The target was the copper chaperone PCu(A)C from Rhodobium.

Target sequence: MPRLSAILAAATLGLAAATFAPAAYADDHAMMMEGGSATIGDLQLTGAWTRATPPAARAGGGYLKITNNGSKTDYLVSGSVDFAERVEIHEMSVINDVMKMRHLEDGLPVPPGETVALEPGSYHVMFMGMTEPLTEGKAVDVTLTFKNAGDVTIKMPVAKVGARSLAGDGGGMMHDHGNMDMQKSE

Starting nanobody (VHH), numbered sequentially: QVQLVESGGGSVQAGGSLRLSCAASGKTSGVIVVGWFRQAPGKEREGVAALFLLEDIGYYADSVKGRFTVSLDNAKNTVYLQMNSLKPEDTALYYCAATTSTEVSLFDPDDYDYWGQGTQVTVSA

Structure prediction before any mutation:
């Protein structure tokens, strides 16, 4: 019994839809959940954000993750913004119920192959001598200075007062009424 | 230079809730941590919660974790202590305290510079 087999390979999965979710679905609150991103040299900066400040605030905090895809350690040493007099990198820790807060004068090391997170309660970008408040729903430009890679500017979406993460605050405003309590620390 | 006034104390049955307030006035801009302390009759004053003001992060003694929450109302320059699932052993005079130090043992009353007068919390069995 001879069989002629015409196998039609109908694999036409050739459309890589390079479009993000349509802009009509990705409103401003959805975009704020991702945080700002930037690249300089071998450094990838992701998830950048800040929180709103009261009008009389003297300081503010900025947060992000830094991944070093290079072969040498770099250091986040300083920065600049147009809404504060200076930018410092600070470490805050609580060990055995002792809180310590200090300026990292030699910078924050970012070793090769590692991701270093600046987040509430640990490392943060500190905006010192605030000259105007940070307003929820806006974004600000923050220039960060790396010892070896140089200067890079990243946008930081401004989350609400008291925010502990960008996603925890924005979830309820994205049509699904997200649960911000799941993002709070103990 | 910093004045602290507690309010919101009272009597409640076990399992109930209360919210204490700590209103700050004076030269408050240098305050870094606000702590909540309590003192039962015949006992030493003990720390129960502390708030790192810059980042609005709370820290808790083991005896109150999951039941108490500390928070900041920046607009009113007021720190709250929300106390849920109250137990008779939570009965005490509650104080708020403040420090300007960048290094502080969060639950050690000796590390705090400014103190309120206290507000009584009484929890019935």

All structures and binding effects described here were computed, and none should be taken as an experimental result.

The first variant was p.Glu55Phe in the binder's CDR2. Glu55 hydrogen-bonded to target Tyr63, His124 and the Gly121 backbone, and rested against Pro120. Computed binding stayed about level, so the starting design remained the incumbent. In a shifted pose, the phenyl ring lay against target Arg51, Tyr63 and His124. Ring contacts may have made up for the hydrogen bonds that a phenylalanine side chain cannot form.

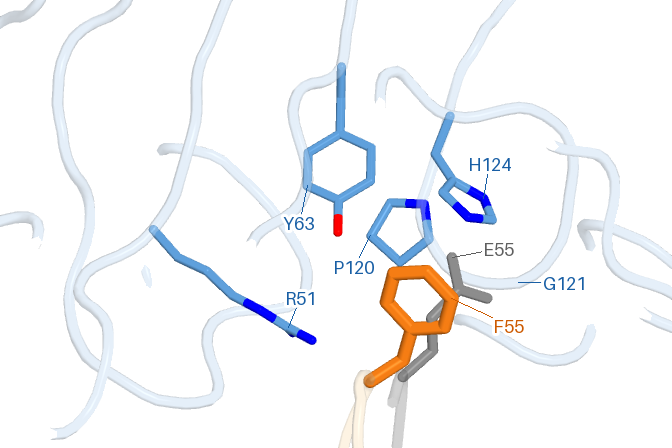
The p.Glu55Phe site with target Arg51, Tyr63 and His124, showing the old side chain in gray, the new one in orange and target residues in blue. These views use one predicted model apiece and draw its polar contacts as dashes; the description keeps to bonds found in a majority of the models.

Also in CDR2, p.Phe52Ser removed a ring that sat against target Met92 and Met101. The calculation had no real preference, and Phe52 stayed. Serine only grazed target Met92 and Met99, and binder Leu106 lost target Val94. However, binder Glu55 reached target Met92 and binder Asp56 hydrogen-bonded to the target Gly162 backbone, which perhaps offset the losses.

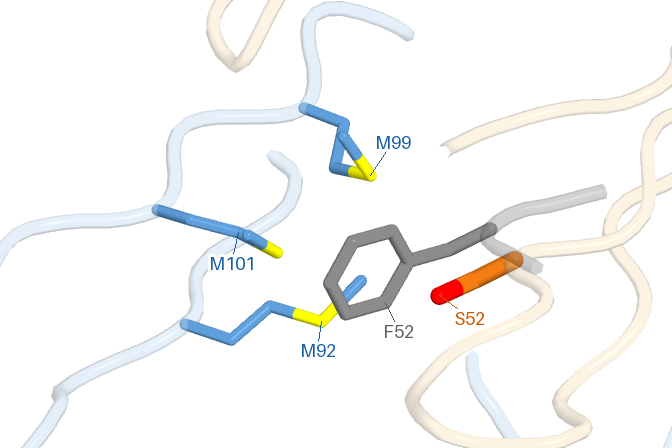
The p.Phe52Ser site with target Met92, Met99 and Met101.

In CDR1, p.Ile32Gln replaced a residue that just brushed target Met99 and Met101. The predicted effect was neutral, and the substitution was not kept. Glutamine made only glancing contact with Met101, so probably little was at stake with either side chain.

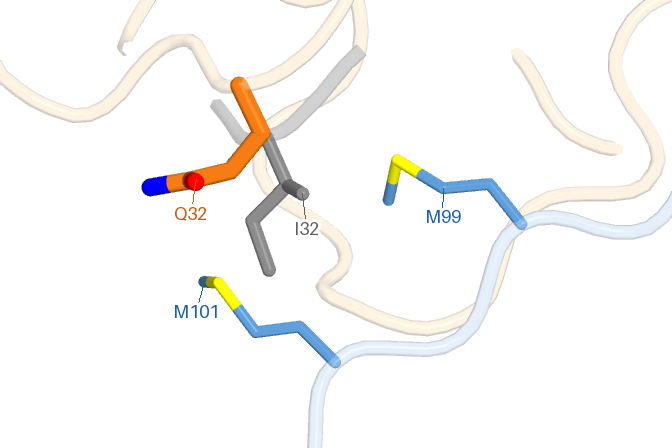
The p.Ile32Gln site with target Met99 and Met101.

With p.Leu54Arg, a charge went into CDR2 where leucine had leaned on target Met126. This was neither a better nor a poorer predicted binder, and Leu54 stayed. Arginine kept the Met126 contact, plausibly through its aliphatic stem, and its backbone hydrogen-bonded to target Arg51. The pose moved, with binder Phe52 trading target Met101 for Val94 and binder Tyr59 trading target Met92 for a hydrogen bond to Asp97. Gains and losses seemed to cancel.

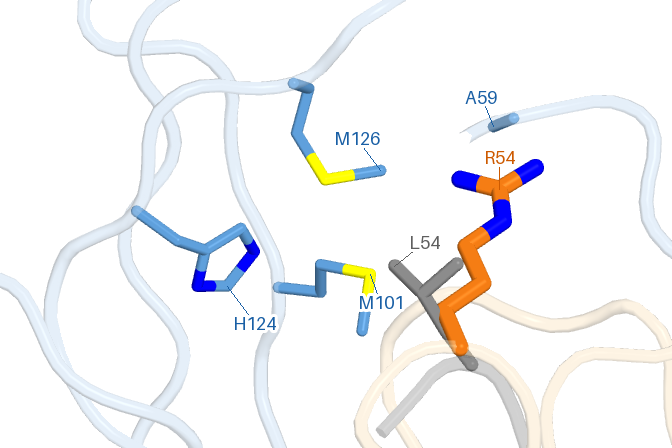
The p.Leu54Arg site with target Ala59, Met101, His124 and Met126.

Next, p.Glu55Asp shortened the acid that bonded to target Tyr63, His124 and the Gly121 backbone. Computed binding went up, and this variant became the incumbent. Aspartate preserved those hydrogen bonds and the contact with target Pro120. As the pose adjusted, its backbone bonded to target Arg51, and binder Leu54 met target His124. An acid shorter by one methylene may have let the loop settle closer while satisfying the same partners, with less flexibility to lose on binding.

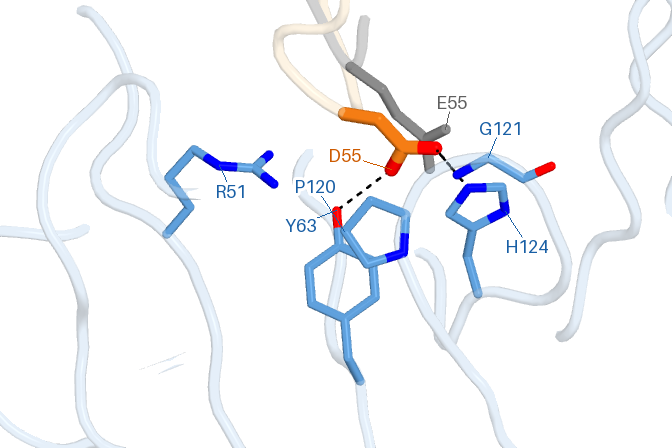
The p.Glu55Asp site with target Arg51, Tyr63, Pro120, Gly121 and His124.

On that background, p.Ser29Gly removed a CDR1 side chain that only skimmed target Ala56 and Arg58. It was favored by the calculation and carried forward. Gly29 formed a main-chain hydrogen bond with the target Arg58 backbone, and binder framework residue Asn74 bonded to the target Ala52 backbone. Glycine allows backbone angles that are costly for other residues, which could have helped CDR1 approach this target loop.

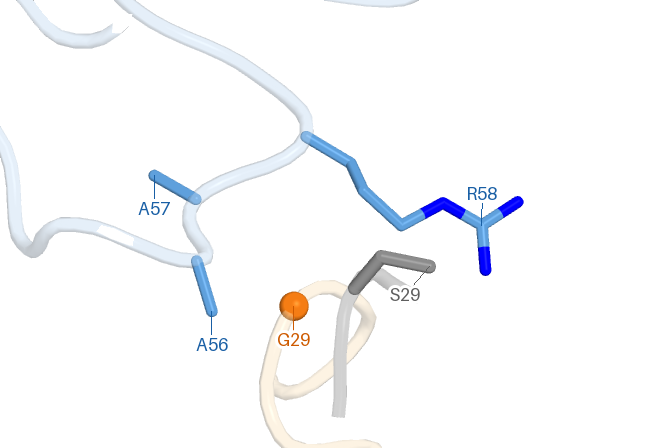
The p.Ser29Gly site with target Ala56, Ala57 and Arg58.

The same exchange in CDR3, p.Ser105Gly, involved a serine in marginal contact with target Asp97 and Val98. Predicted binding hardly moved, and the incumbent stood. Glycine was just as peripheral. The flanking binder residues, Val104 and Leu106, already paired with the target backbone, so extra flexibility may have had little to offer.

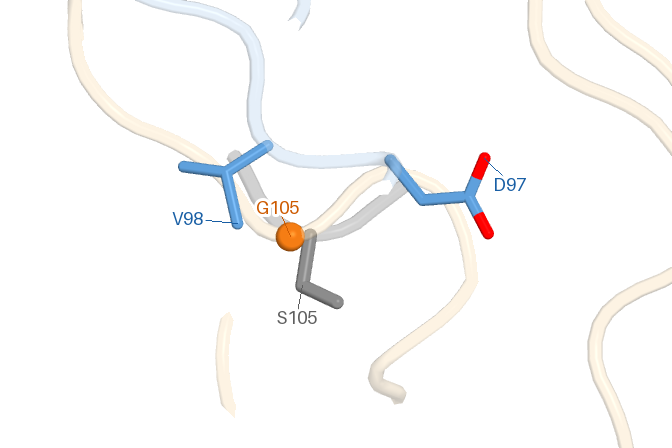
The p.Ser105Gly site with target Asp97 and Val98.

The p.Val33Leu variant enlarged a CDR1 residue that, in the incumbent, scarcely reached target Met99. The calculation treated the two about equally, and valine was retained. Leucine did settle against Met99, but binder Phe52 lost its contact with that methionine, and binder Asp55 and Asn74 also gave up contacts. The added bulk apparently redistributed packing without improving it.

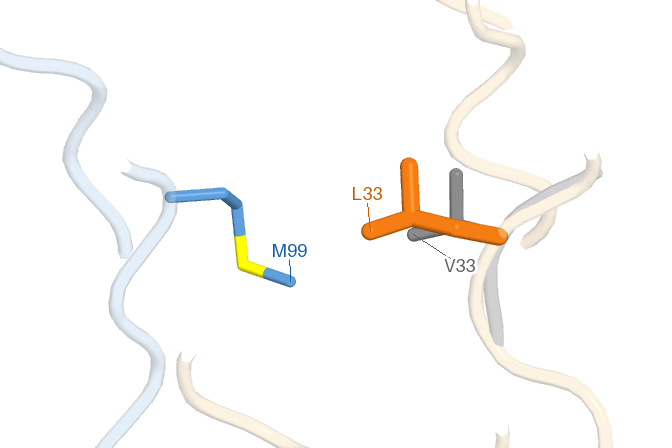
The p.Val33Leu site with target Met99.

In CDR3, p.Phe107Arg replaced a ring lying against target Asp97. Computed binding was essentially unchanged, so Phe107 stayed. Arginine formed a salt bridge with Asp97, while binder Ile57 gained target Arg164 and binder Asp56 lost target Arg51. Pairing charges means stripping water from both, and that cost may have consumed the benefit.

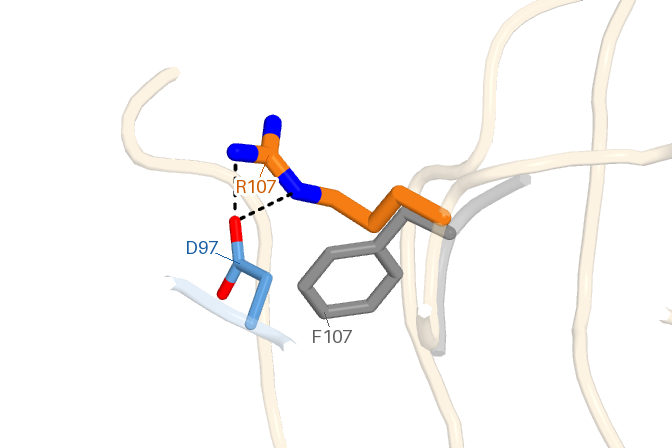
The p.Phe107Arg site with target Asp97.

Then p.Tyr59Gly deleted the CDR2 side chain that covered target Met92 and Val94. It was predicted to impair binding and was dropped. Glycine made no lasting target contact, the pose shifted, and binder Asp55 and Asp56 lost interactions with target Arg51. The tyrosine probably both covered a hydrophobic patch and helped position the rest of CDR2, although glycine's flexibility could also have contributed.

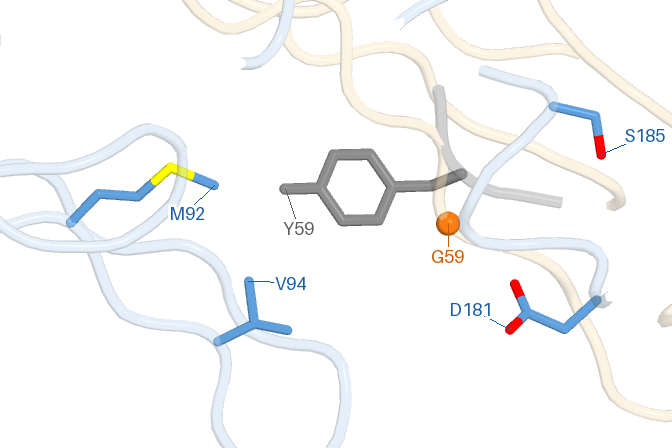
The p.Tyr59Gly site with target Met92, Val94, Asp181 and Ser185.

The p.Asp56Asn substitution neutralized a CDR2 residue that touched target Arg51 and Gly162 and hydrogen-bonded to the latter's backbone. The result was a better predicted binder and the new incumbent. Asparagine kept the Gly162 interactions, and its backbone bonded to target Arg164. Binder Asp55 now formed a salt bridge with target Arg51 in place of its backbone hydrogen bond, though it lost packing against target Tyr63, and binder Asn74 lost its bond to target Ala52. Removing one of two adjacent acids may have left the other free to pair with the arginine.

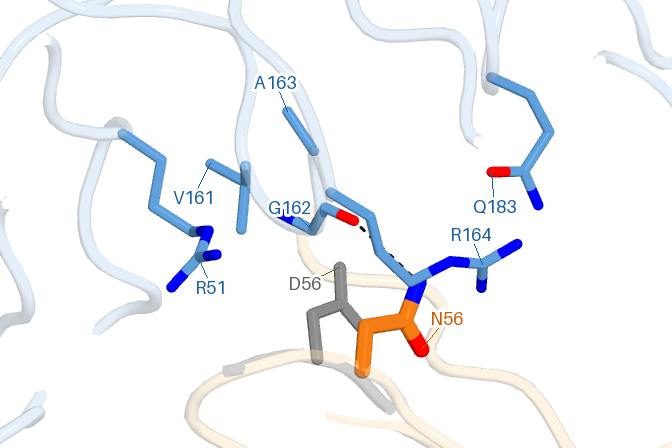
The p.Asp56Asn site with target Arg51, Val161, Gly162 and Arg164.

Next door, p.Ile57Trp put a large ring where isoleucine met target Pro120. Computed binding went down sharply, and Ile57 was kept. Tryptophan still touched Pro120 and also reached target Gln183, but the pose changed. The contacts alone did not explain so large a drop; the indole may have been too bulky for the incumbent's binding geometry.

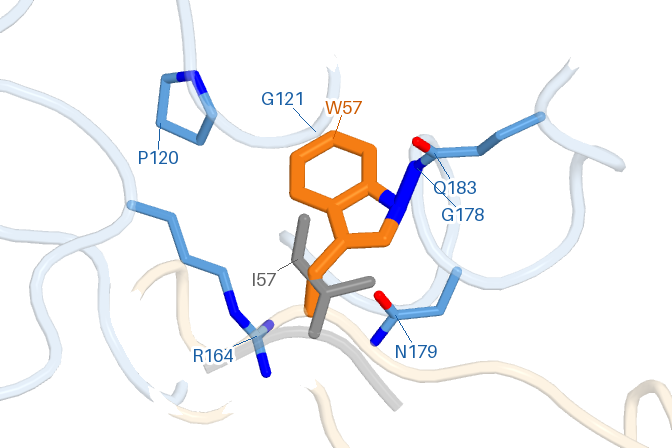
The p.Ile57Trp site with target Pro120, Gly121, Arg164 and Gln183.

In CDR3, p.Thr102Ile altered a residue that lay against target Met101 and paired with it backbone to backbone. The predicted effect was negligible, and threonine stayed. Isoleucine lost the packing but retained the hydrogen bond, suggesting that the main chain mattered more here than the side chain.

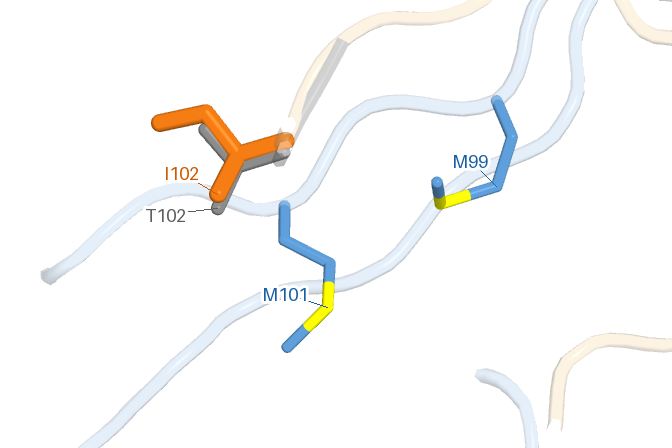
The p.Thr102Ile site with target Met99 and Met101.

Back in CDR2, p.Phe52Lys replaced a ring that by now contacted target Met92, Met99 and Met101. It was strongly disfavored by the calculation and discarded. Lysine held on to Met92 alone, the pose moved, and the salt bridge between binder Asp55 and target Arg51 disappeared. Since serine had been tolerated on the starting background, placing a charge among methionines was a likelier cause than losing the ring.

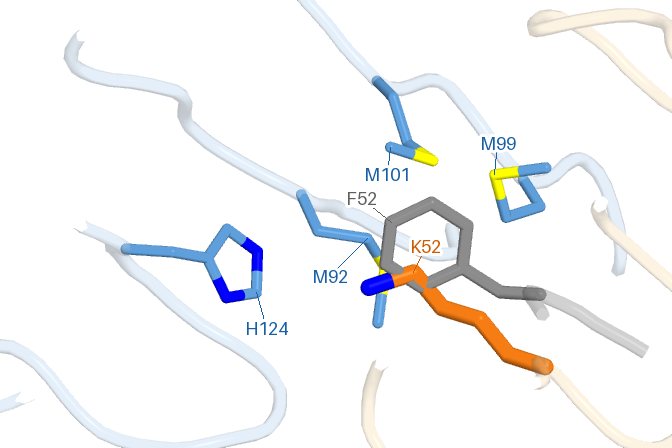
The p.Phe52Lys site with target Met92, Met99, Met101 and His124.

The p.Phe52Asp variant put an acid in place of the same ring amid the target methionines. It was a poorer predicted binder, and the incumbent stood. Aspartate touched only target Met99, while binder Leu54 picked up target Met101 and binder Ile57 lost target Pro120. This nonpolar surface seemed to offer a charge of either sign little in return for its lost water.

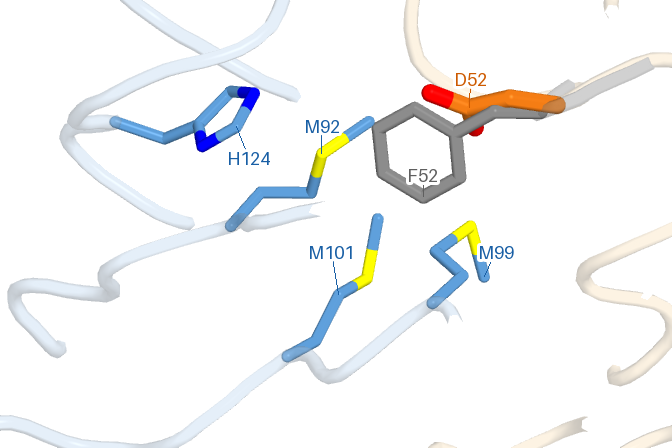
The p.Phe52Asp site with target Met92, Met99, Met101 and His124.

With p.Phe107Tyr, a hydroxyl was added to the CDR3 ring beside target Asp97. Computed binding stayed about the same, and the substitution was not adopted. The pose shifted, but tyrosine rested against Asp97 as phenylalanine had, its hydroxyl apparently finding no steady partner on the target.

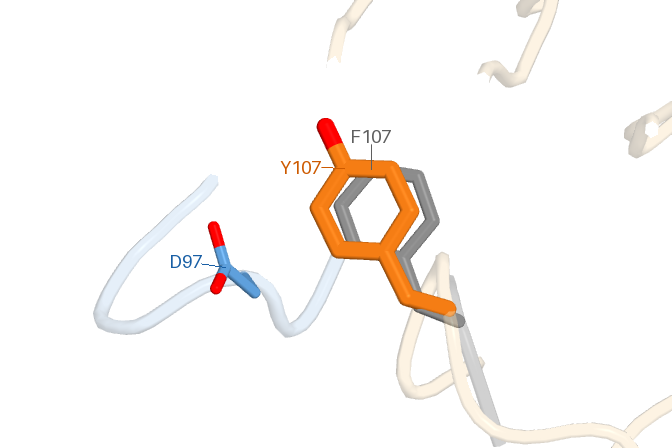
The p.Phe107Tyr site with target Asp97.

The best design overall was p.Ser29Gly + p.Glu55Asp + p.Asp56Asn, a far better predicted binder than the starting nanobody, with a confidently modelled interface.

Final sequence: QVQLVESGGGSVQAGGSLRLSCAASGKTGGVIVVGWFRQAPGKEREGVAALFLLDNIGYYADSVKGRFTVSLDNAKNTVYLQMNSLKPEDTALYYCAATTSTEVSLFDPDDYDYWGQGTQVTVSA

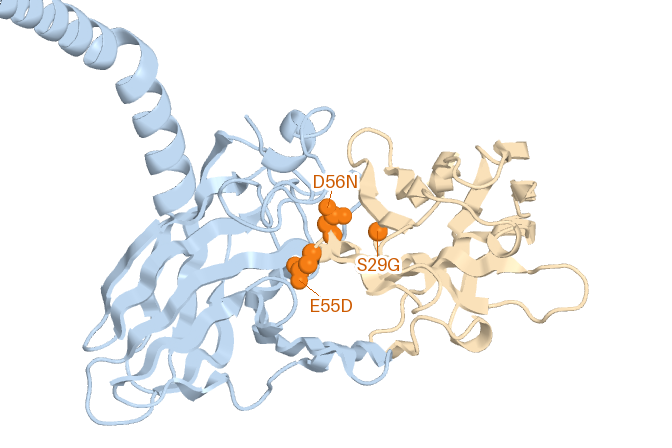
The whole final complex, with the target in pale blue, the binder in pale orange and the side chains that differ from the start as orange spheres.

Taken together, the predictions favored a binder with compact polar residues at the center of CDR2. Position 55 did best with a short acid, engaging target Arg51, Tyr63, His124 and the Gly121 backbone, and position 56 with a neutral amide beside target Gly162 and Arg164. In CDR1, they favored glycine at 29, although its hydrogen bond to target Arg58 was not among the final model's contacts.

Around that polar center, the favored design kept hydrophobic side chains: binder Phe52 against target Met92, Met99 and Met101, binder Leu54 against target His124 and Met126, binder Ile57 against target Pro120, and binder Tyr59 against target Val94. In CDR3, binder Thr102, Val104 and Leu106 paired backbone to backbone with target Met101, Met99 and Asp97, respectively, and binder Glu103 formed a salt bridge with target Lys100. The substitutions tried in that loop were all neutral, even one that added a salt bridge, while positions 103, 104 and 106 went untested.

The predictions argued against a charge at binder position 52, tryptophan's bulk at 57 and removal of the side chain at 59. They favored small adjustments to side-chain length, charge and backbone freedom that left the hydrophobic contacts in place.